# Shaping a nanobody against a Flavobacterium DUF1697 protein

The target is a DUF1697 domain-containing protein from Flavobacterium, and the sequence shown may be just one domain of it.

Target sequence: MYNHLVLLRGINVSGQKLIKMEELRNHLTDNGFQNVQTYIQSGNVFVTTAEADPNVVEQQVAALLLDKYGFQVTVVAISEAGLKKVFTNNPFLADAAIGLKQLYVAFLSEVPQQENVGKLDASFVHPDTFTMGDRALYLCYHNNAGNSKMTNNWIENRLKVTATSRNWNTVTKLVALFEARKG

The binder is a 123-residue nanobody, numbered sequentially along its chain.

Starting design: QVQLVETGGGLVQAGGSLRLSCVASGGISSLPAVGWFRQAPGKERDFVAGITIGSGYTYYQDSVKGRFTISRDNAKNTVYLQMNSLKPEDTAVYYCKAYFLDYSGKFEMIEVWGRGTLVTVSS

The two are predicted to dock like this:
């Protein structure tokens, strides 16, 4: 059995794409996912399943949500090993002058093509910065993520993959919750 | 729960070298990053260099680039700061800092600091 973190994008925002976490847990459990947990209402979902491939888990969850709720939800899944790798490999942590609240991670649905990574224009988003990881883009916002040109849409349009961002405090809590599930 | 202990400080002539060690009691492999800071008398504590433990990414303050090298040895639970071409202005107490994931409370990264090791560079 394999543990995955499943990230839902844009649910329970401004009265749209409403999903009750209890109902979500029940639907996932009824459809073969085990040990289902959610963290807050923004769509951070832990599941255990026989499927090892996060891309297959993404497809299964997206199909279930469309069937049960009648609208499409963008889904990004990451394995336990993948989340740990993201947590331990954030290059911005080497620069202790950066405040942790400036840090975000864009979790990617797949590894982007290298030619698309080259289309990320650092001068366009300055003074905000980014560094490409394996299946994640590490983000550092100089002031406020909400006012930045470095948006989720900009990332997706350049990398040609689906992206779902979380702030570093949330990433930290998700790692801690994953560790608690193992023991 | 992690305790950091710095060693390797001392008195050295300008132009000389020292290697500082930061040993983590619980090991370093679970720590996201470790860094070195320094505090000269009457000054604020300043960043010197940092390293991510998983990937080995490094970052240096401009004043030490090319002279200082940060590195890690997971088998020895140690982060090193190799300091070359030392100058009198490098005189300070050097502190090791790590981020530690606190599972017991708010599930937050917290800063853990060592007690420091004195480096004196004479002219």
């Amino acid at each position: 059995m394999y543990n995955h973190l499943v990230l839902l994008r844009g649910i329970n925002v401004s009265g749209q794409k409403l999903i009750k976490m209890e109902e979500l847990r029940n639907h996932l459990t009824d459809n073969g996912f085990q040990n289902v947990q959610t963290y807050i209402q923004s769509g951070n979902v832990f599941v255990t399943t026989a499927e090892a491939d996060p891309n297959v888990v993404e497809q299964q969850v997206a199909a279930l949500l469309l069937d049960k709720y009648g609208f499409q939800v963008t889904v990004v899944a990451i394995s336990e090993a993948g989340l740990k790798k993201v947590f331990t490999n954030n290059p911005f942590l080497a620069d202790a002058a950066i405040g942790l609240k400036q840090l975000y991670v864009a979790f990617l649905s797949e590894v982007p093509q290298q030619e698309n990574v080259g289309k990320l224009d650092a001068s366009f988003v300055h003074p905000d910065t980014f560094t490409m990881g394996d299946r994640a883009l590490y983000l550092c916002y100089h002031n406020n993520a909400g006012n930045s040109k470095m948006t989720n849409n900009w990332i997706e349009n350049r990398l040609k993959v689906t992206a779902t961002s979380r702030n570093w405090n949330t990433v930290t809590k998700l790692v801690a919750l994953f560790e608690a599930r193992k023991g | 729960q992690v305790q950091l202990v710095e060693t390797g400080g001392g008195l050295v002539q300008a132009g000389g070298s020292l290697r500082l060690s930061c040993v983590a009691s619980g090991g370093i492999s679970s720590l996201p990053a470790v860094g070195w800071f320094r505090q000269a008398p009457g000054k604020e504590r300043d960043f010197v260099a940092g390293i991510t433990i998983g990937s080995g990414y490094t970052y240096y303050q401009d004043s030490v680039k090319g002279r200082f090298t940060i590195s890690r040895d997971n088998a020895k639970n140690t982060v090193y700061l190799q300091m070359n071409s030392l100058k009198p202005e490098d005189t300070a107490v050097y502190y090791c800092k790590a981020y530690f994931l606190d599972y017991s409370g708010k599930f937050e990264m917290i800063e853990v600091w060592g007690r420091g090791t004195l480096v004196t560079v004479s002219s």

The site spans the target's helices and loops from Phe87 to Leu100, plus a helical stretch from Trp168 to Ala180. It mixes hydrophobic side chains and small alanines with polar residues such as Asn89, Asp95 and Lys173.

All structures here, and all verdicts on binding, come from computation rather than measurement. Each mutant is built from and compared with the best design so far, called the incumbent.

## 1. Position 32

What does Pro32→Leu do in the binder's CDR1?

It ranks about level with the starting design, which remains the incumbent. Leucine rests against the target's Phe87 as proline does, so either nonpolar side chain seems adequate here. Elsewhere, gains and losses may cancel: the binder's Lys97 acquires a hydrogen bond to the backbone of target Ala96, for example, while its Ser55 loses one to target Asn89.

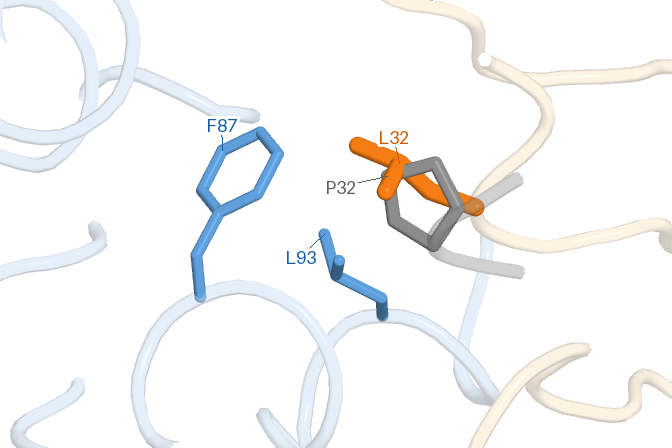
Pro32→Leu beside target Phe87 and Leu93, with the old side chain in gray, the new one in orange and target residues in blue. Each close-up shows one of several predicted models, with close polar atoms joined by dashes; only those that persist from model to model count as bonds in the text.

## 2. Positions 51, 99 and 109

How does the binder respond to Ile51→Val/Tyr99→Ser/Met109→Asp?

The mutant ranks far worse, and no reliable complex emerges. In the incumbent, Ile51 of CDR2 only grazes target Ala94. In CDR3, Tyr99 lies against target Leu100, and Met109 against target Phe87, Trp168 and Thr172. Putting small polar or charged groups on this largely hydrophobic surface is a plausible cause, though no change is tested separately.

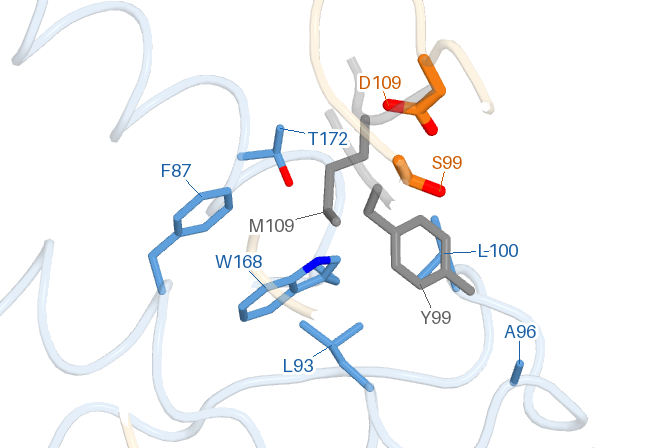
Met109→Asp and Tyr99→Ser, overlaid on the earlier pose, near target Phe87, Leu100 and Trp168.

## 3. Positions 99, 103 and 107

What follows from Tyr99→Val/Tyr103→Arg/Phe107→Tyr in CDR3?

Binding is predicted to weaken sharply, with no trustworthy pose. The incumbent's Tyr99 meets target Leu100, its Tyr103 covers target Ala176 and Glu179, and its Phe107 lies across target Lys173, Ala176 and Leu177. Arginine could in principle pair with Glu179, but that may not repay the removal of two aromatic rings.

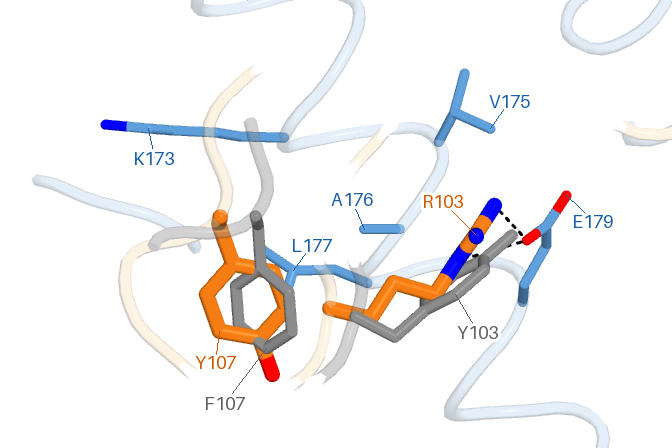
Phe107→Tyr and Tyr103→Arg near target Lys173, Ala176, Leu177 and Glu179.

## 4. Position 99

What is the effect of Tyr99→Met alone?

It comes out far behind in the prediction. The binder's tyrosine leans on target Leu100, whereas the methionine version cannot be placed with confidence. Methionine is also hydrophobic, so the position probably needs something more particular, such as a broad, rigid ring. This may also help explain mutants 2 and 3.

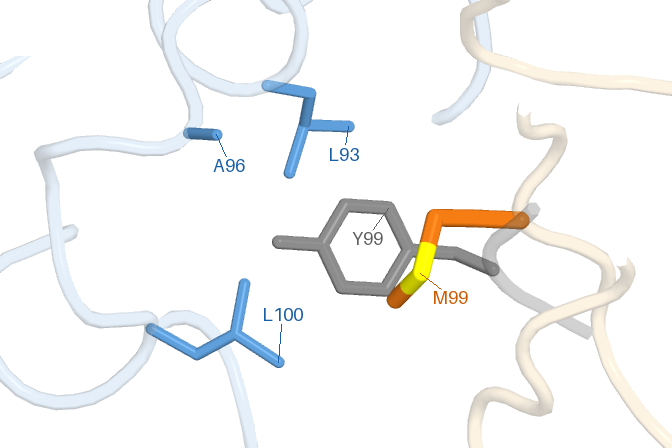
Tyr99→Met near target Leu93, Ala96 and Leu100.

## 5. Position 50

How does Gly50→Asp fare in CDR2?

It is expected to reduce affinity greatly, and it yields no dependable pose. The binder's Gly50 makes only marginal contact with target Ala94, but glycine may be valuable for the space it leaves. Aspartate could crowd that space and brings a negative charge toward target Asp95.

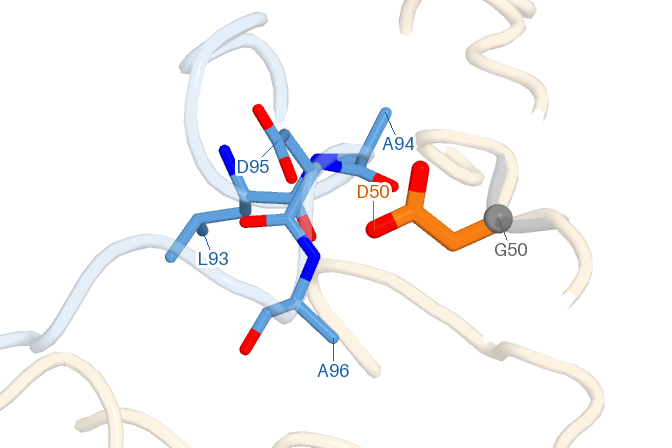
Gly50→Asp, overlaid on the earlier pose, near target Leu93, Ala94, Asp95 and Ala96.

## 6. Positions 50, 99 and 103

What happens with Gly50→Leu/Tyr99→Val/Tyr103→Val?

This mutant ranks much worse and lacks a credible pose. Leucine adds bulk where the binder's glycine skims target Ala94, while the valines replace rings that reach target Leu100, Ala176 and Glu179. Positions 50 and 99 have each proved sensitive alone, so the result says little about position 103.

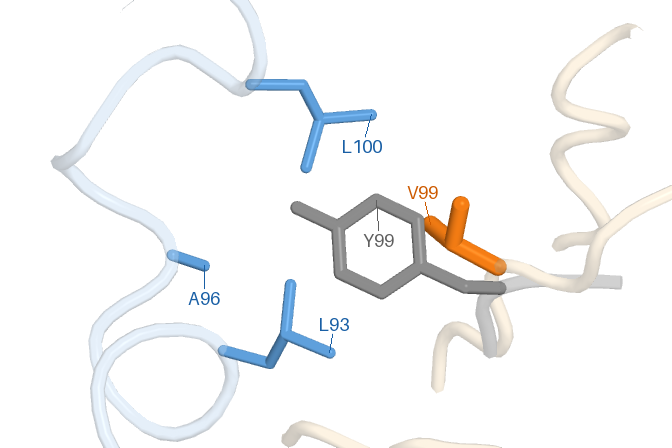
Tyr99→Val, overlaid on the earlier pose, near target Leu93, Ala96 and Leu100.

## 7. Position 52

What does Thr52→Leu bring to CDR2?

It is predicted to strengthen binding, and the mutant becomes the incumbent. Threonine touches target Pro91 and Ala94, while leucine nestles against target Asn89, Asn90, Leu93 and Ala94. The longer, branched hydrophobic side chain probably fills this recess more completely.

The binder's framework residue Phe47 also reaches target Asp95. The gain comes even though binder Ser55 loses its packing and hydrogen bond with target Asn89, and binder Leu101 leaves target Val175.

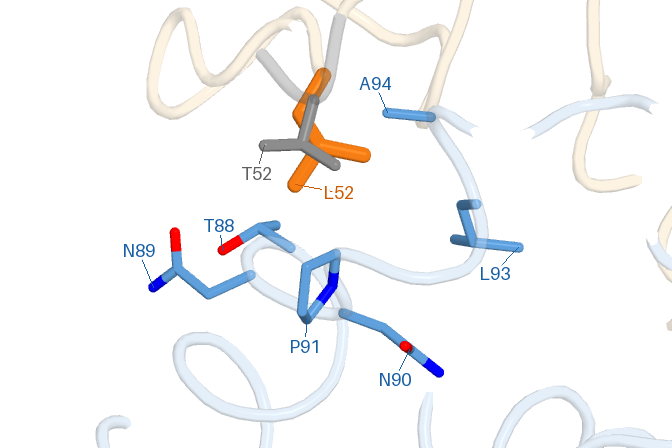
Thr52→Leu among target Asn89, Asn90, Pro91, Leu93 and Ala94.

## 8. Positions 52, 57 and 107

Where does Leu52→Met/Tyr57→Thr/Phe107→Ile leave the design?

It falls far behind the incumbent in the prediction. Met52 keeps target Asn89 and Asn90 but trades Leu93 and Ala94 for Pro91. In CDR2, Thr57 makes no lasting contact, where tyrosine covers target Pro91 and Ala94. Ile107 retains target Ala176 but gives up Lys173 and Leu177. Thinner packing on both parts of the site is the likely cause, although the blame cannot be apportioned.

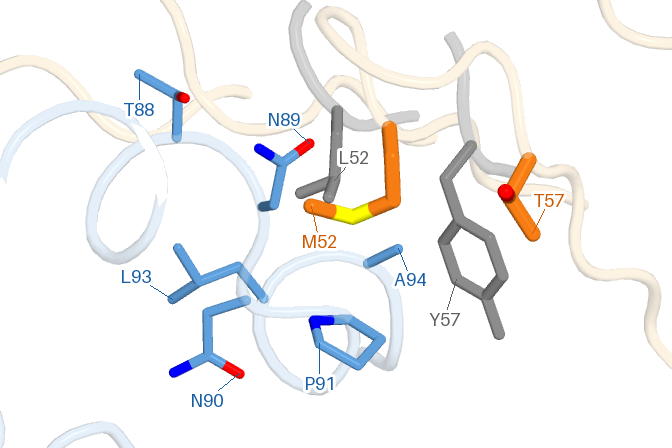
Leu52→Met and Tyr57→Thr near target Asn89, Asn90, Pro91, Leu93 and Ala94.

## 9. Position 106

What comes of Lys106→Asp in CDR3?

A large drop in affinity is expected. Aspartate might seem a natural partner for the target's Lys173, but like the binder's original lysine it only brushes that residue, and no salt bridge appears. The one gain is a contact between binder Met109 and target Thr172. The contacts do not explain this result.

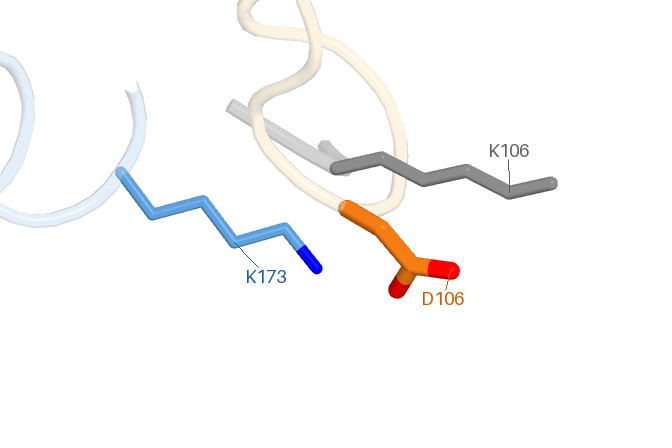
Lys106→Asp beside target Lys173.

## 10. Position 109

How does Met109→Thr affect the CDR3 interface?

The mutant ranks far worse, and the binder shifts on the target. In the incumbent, methionine sits among target Phe87, Leu100 and Trp168. Threonine keeps the latter two, adds Leu93 and forms hydrogen bonds to Trp168 and Thr172, but it loses Phe87. The binder's Pro32 and Ala33 also slip off target Phe87 and Leu93, respectively.

Binder Tyr59 and Lys97 gain hydrogen bonds to the target's backbone as well. The new polar contacts apparently cannot make up for a long nonpolar side chain in this hydrophobic cluster.

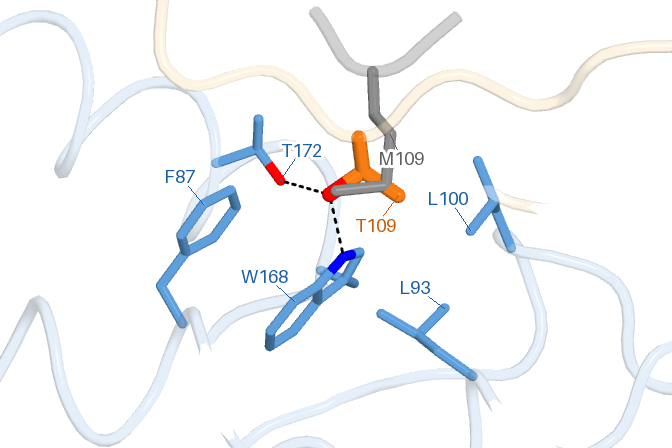
Met109→Thr among target Phe87, Leu93, Leu100, Trp168 and Thr172.

## 11. Position 107

What does Phe107→Tyr do on its own?

Predicted binding is essentially unchanged, so the Thr52→Leu design stays the incumbent. Both rings lie across target Lys173, Ala176 and Leu177, and the added hydroxyl finds no hydrogen-bond partner on the target. This suggests that the other changes in mutant 3 account for its fall.

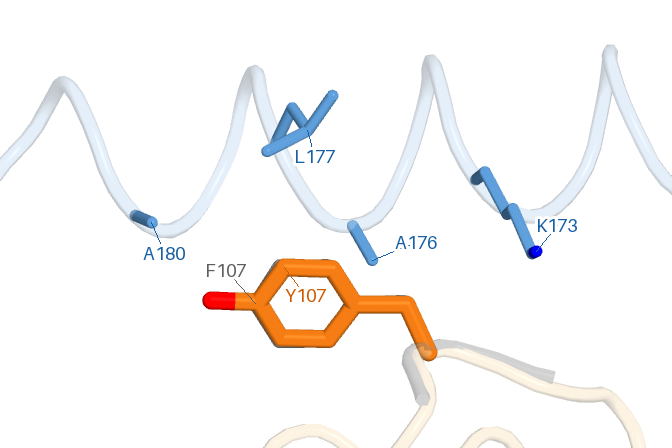
Phe107→Tyr beside target Lys173, Ala176, Leu177 and Ala180.

## 12. Positions 54, 106 and 107

How does Gly54→Ile/Lys106→Gly/Phe107→Tyr compare?

It comes out ahead in the prediction and takes over as incumbent with all three changes. In CDR2, Ile54 reaches target Thr88, where glycine has no steady partner. Gly106 makes a backbone hydrogen bond to target Lys173, perhaps because its flexibility lets the loop settle closer. Tyr107 keeps the phenylalanine's contacts.

Since Phe107→Tyr is neutral alone, the benefit probably comes from position 54, position 106 or both.

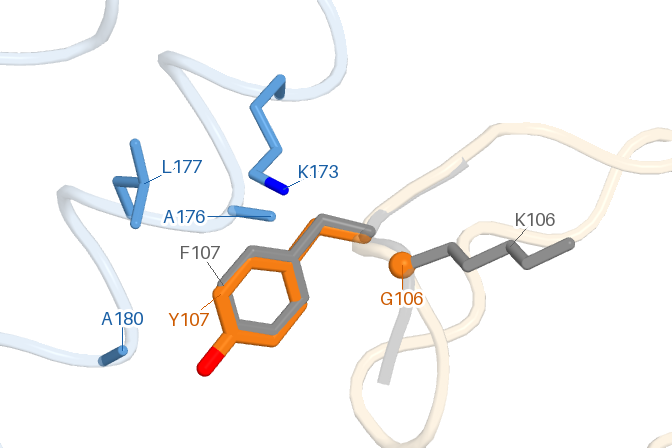
Phe107→Tyr and Lys106→Gly near target Lys173, Ala176 and Leu177.

## 13. Positions 52, 54 and 103

What is the result of Leu52→Pro/Ile54→Met/Tyr103→Arg?

Binding is predicted to weaken greatly, and no convincing complex forms. The mutant replaces the leucine that fits against target Asn89, Asn90, Leu93 and Ala94, the isoleucine on target Thr88, and the tyrosine over target Ala176 and Glu179. Proline has less reach and may distort CDR2, but any of the changes could contribute.

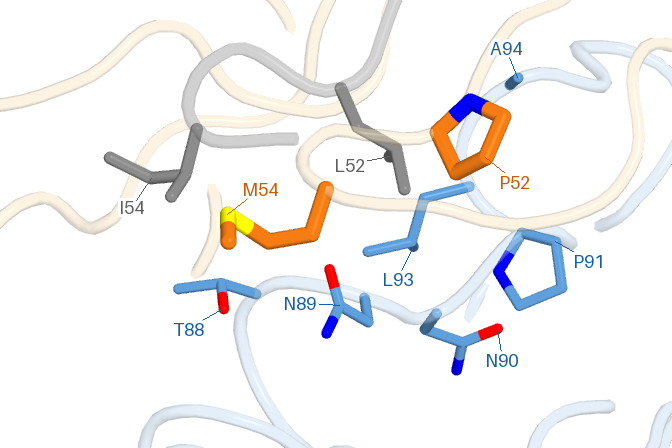
Leu52→Pro and Ile54→Met near target Thr88, Asn89, Asn90, Leu93 and Ala94.

## 14. Positions 54, 97 and 103

How does the design take Ile54→His/Lys97→Trp/Tyr103→Met?

It ranks much worse, with its placement on the target uncertain. The incumbent's Lys97, at the base of CDR3, donates a hydrogen bond to the backbone of target Ala96, which a bulky tryptophan is unlikely to reproduce. Histidine puts a polar ring where isoleucine meets target Thr88, and methionine removes the ring over target Ala176 and Glu179. Their effects cannot be separated.

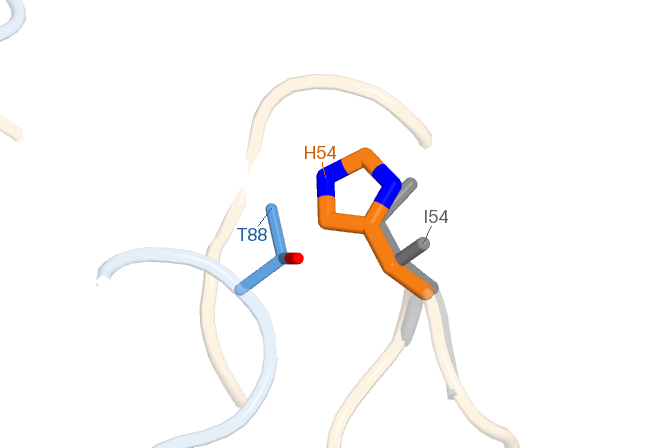
Ile54→His, overlaid on the earlier pose, beside target Thr88.

## 15. Positions 59, 101 and 109

What do the changes Tyr59→Phe/Leu101→His/Met109→Val do together?

They are expected to reduce affinity steeply and leave no reliable pose. The incumbent's Tyr59, in CDR2, lies on target Ala94 and Asp95. Its Leu101, in CDR3, meets target Phe87, Thr172 and Ala176, next to where Met109 also contacts Phe87. A more polar histidine and a shorter valine may both undermine this hydrophobic patch, in line with mutant 10.

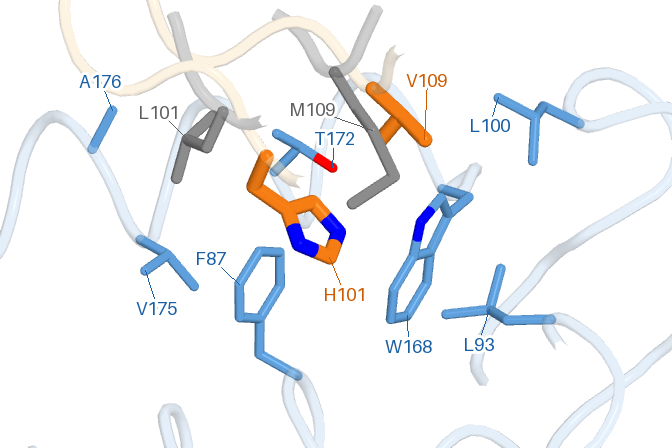
Met109→Val and Leu101→His near target Phe87, Leu100, Trp168, Thr172 and Ala176.

## 16. Positions 32, 54 and 107

What happens under Pro32→Leu/Ile54→Gly/Tyr107→Phe?

The mutant lands far behind in the prediction. Leu32 still touches target Phe87, but Gly54 loses target Thr88, and Phe107 holds only target Ala176, letting go of Lys173 and Leu177. The exchanges at 32 and 107 are each neutral in earlier designs, which points toward the loss of Ile54. However, the reduced contact at 107 suggests that the changes may interact.

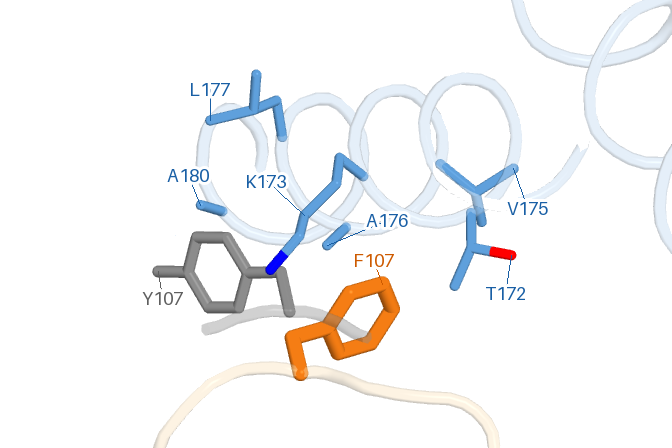
Tyr107→Phe near target Lys173, Ala176 and Leu177.

## The resulting design

The best design overall is mutant 12, carrying Thr52→Leu/Gly54→Ile/Lys106→Gly/Phe107→Tyr. It ranks far better than the starting design, and its predicted interface is moderately confident.

Final sequence: QVQLVETGGGLVQAGGSLRLSCVASGGISSLPAVGWFRQAPGKERDFVAGILIISGYTYYQDSVKGRFTISRDNAKNTVYLQMNSLKPEDTAVYYCKAYFLDYSGGYEMIEVWGRGTLVTVSS

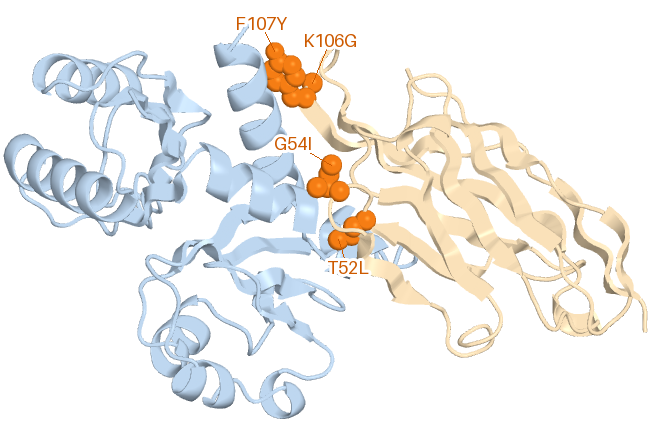
The whole final complex, with the target in pale blue, the binder in pale orange and the side chains that differ from the start as orange spheres.

## What does this target want from a binder?

The predictions favor close hydrophobic packing across both parts of the site. In the binder's CDR2, that means leucine at 52 against target Leu93 and Ala94, and probably isoleucine at 54 against target Thr88. The best design also keeps Tyr57 and Tyr59 over target Pro91 to Asp95, and framework Phe37 and Phe47 against target Ala96.

In CDR3, they favor tyrosine at 99 against target Leu93 and Leu100, a long nonpolar methionine at 109 among target Phe87, Leu100 and Trp168, and an aromatic ring at 107 along the helix bearing target Ala176. Binder Leu101 and Tyr103 add packing, while Lys97 and Gly106 supply hydrogen bonds, though these four choices are never tested in isolation.

The predictions argue against adding a side chain at binder position 50, placing aspartate at 106, replacing the ring at 99 and shortening the side chain at 109, even in exchange for new hydrogen bonds.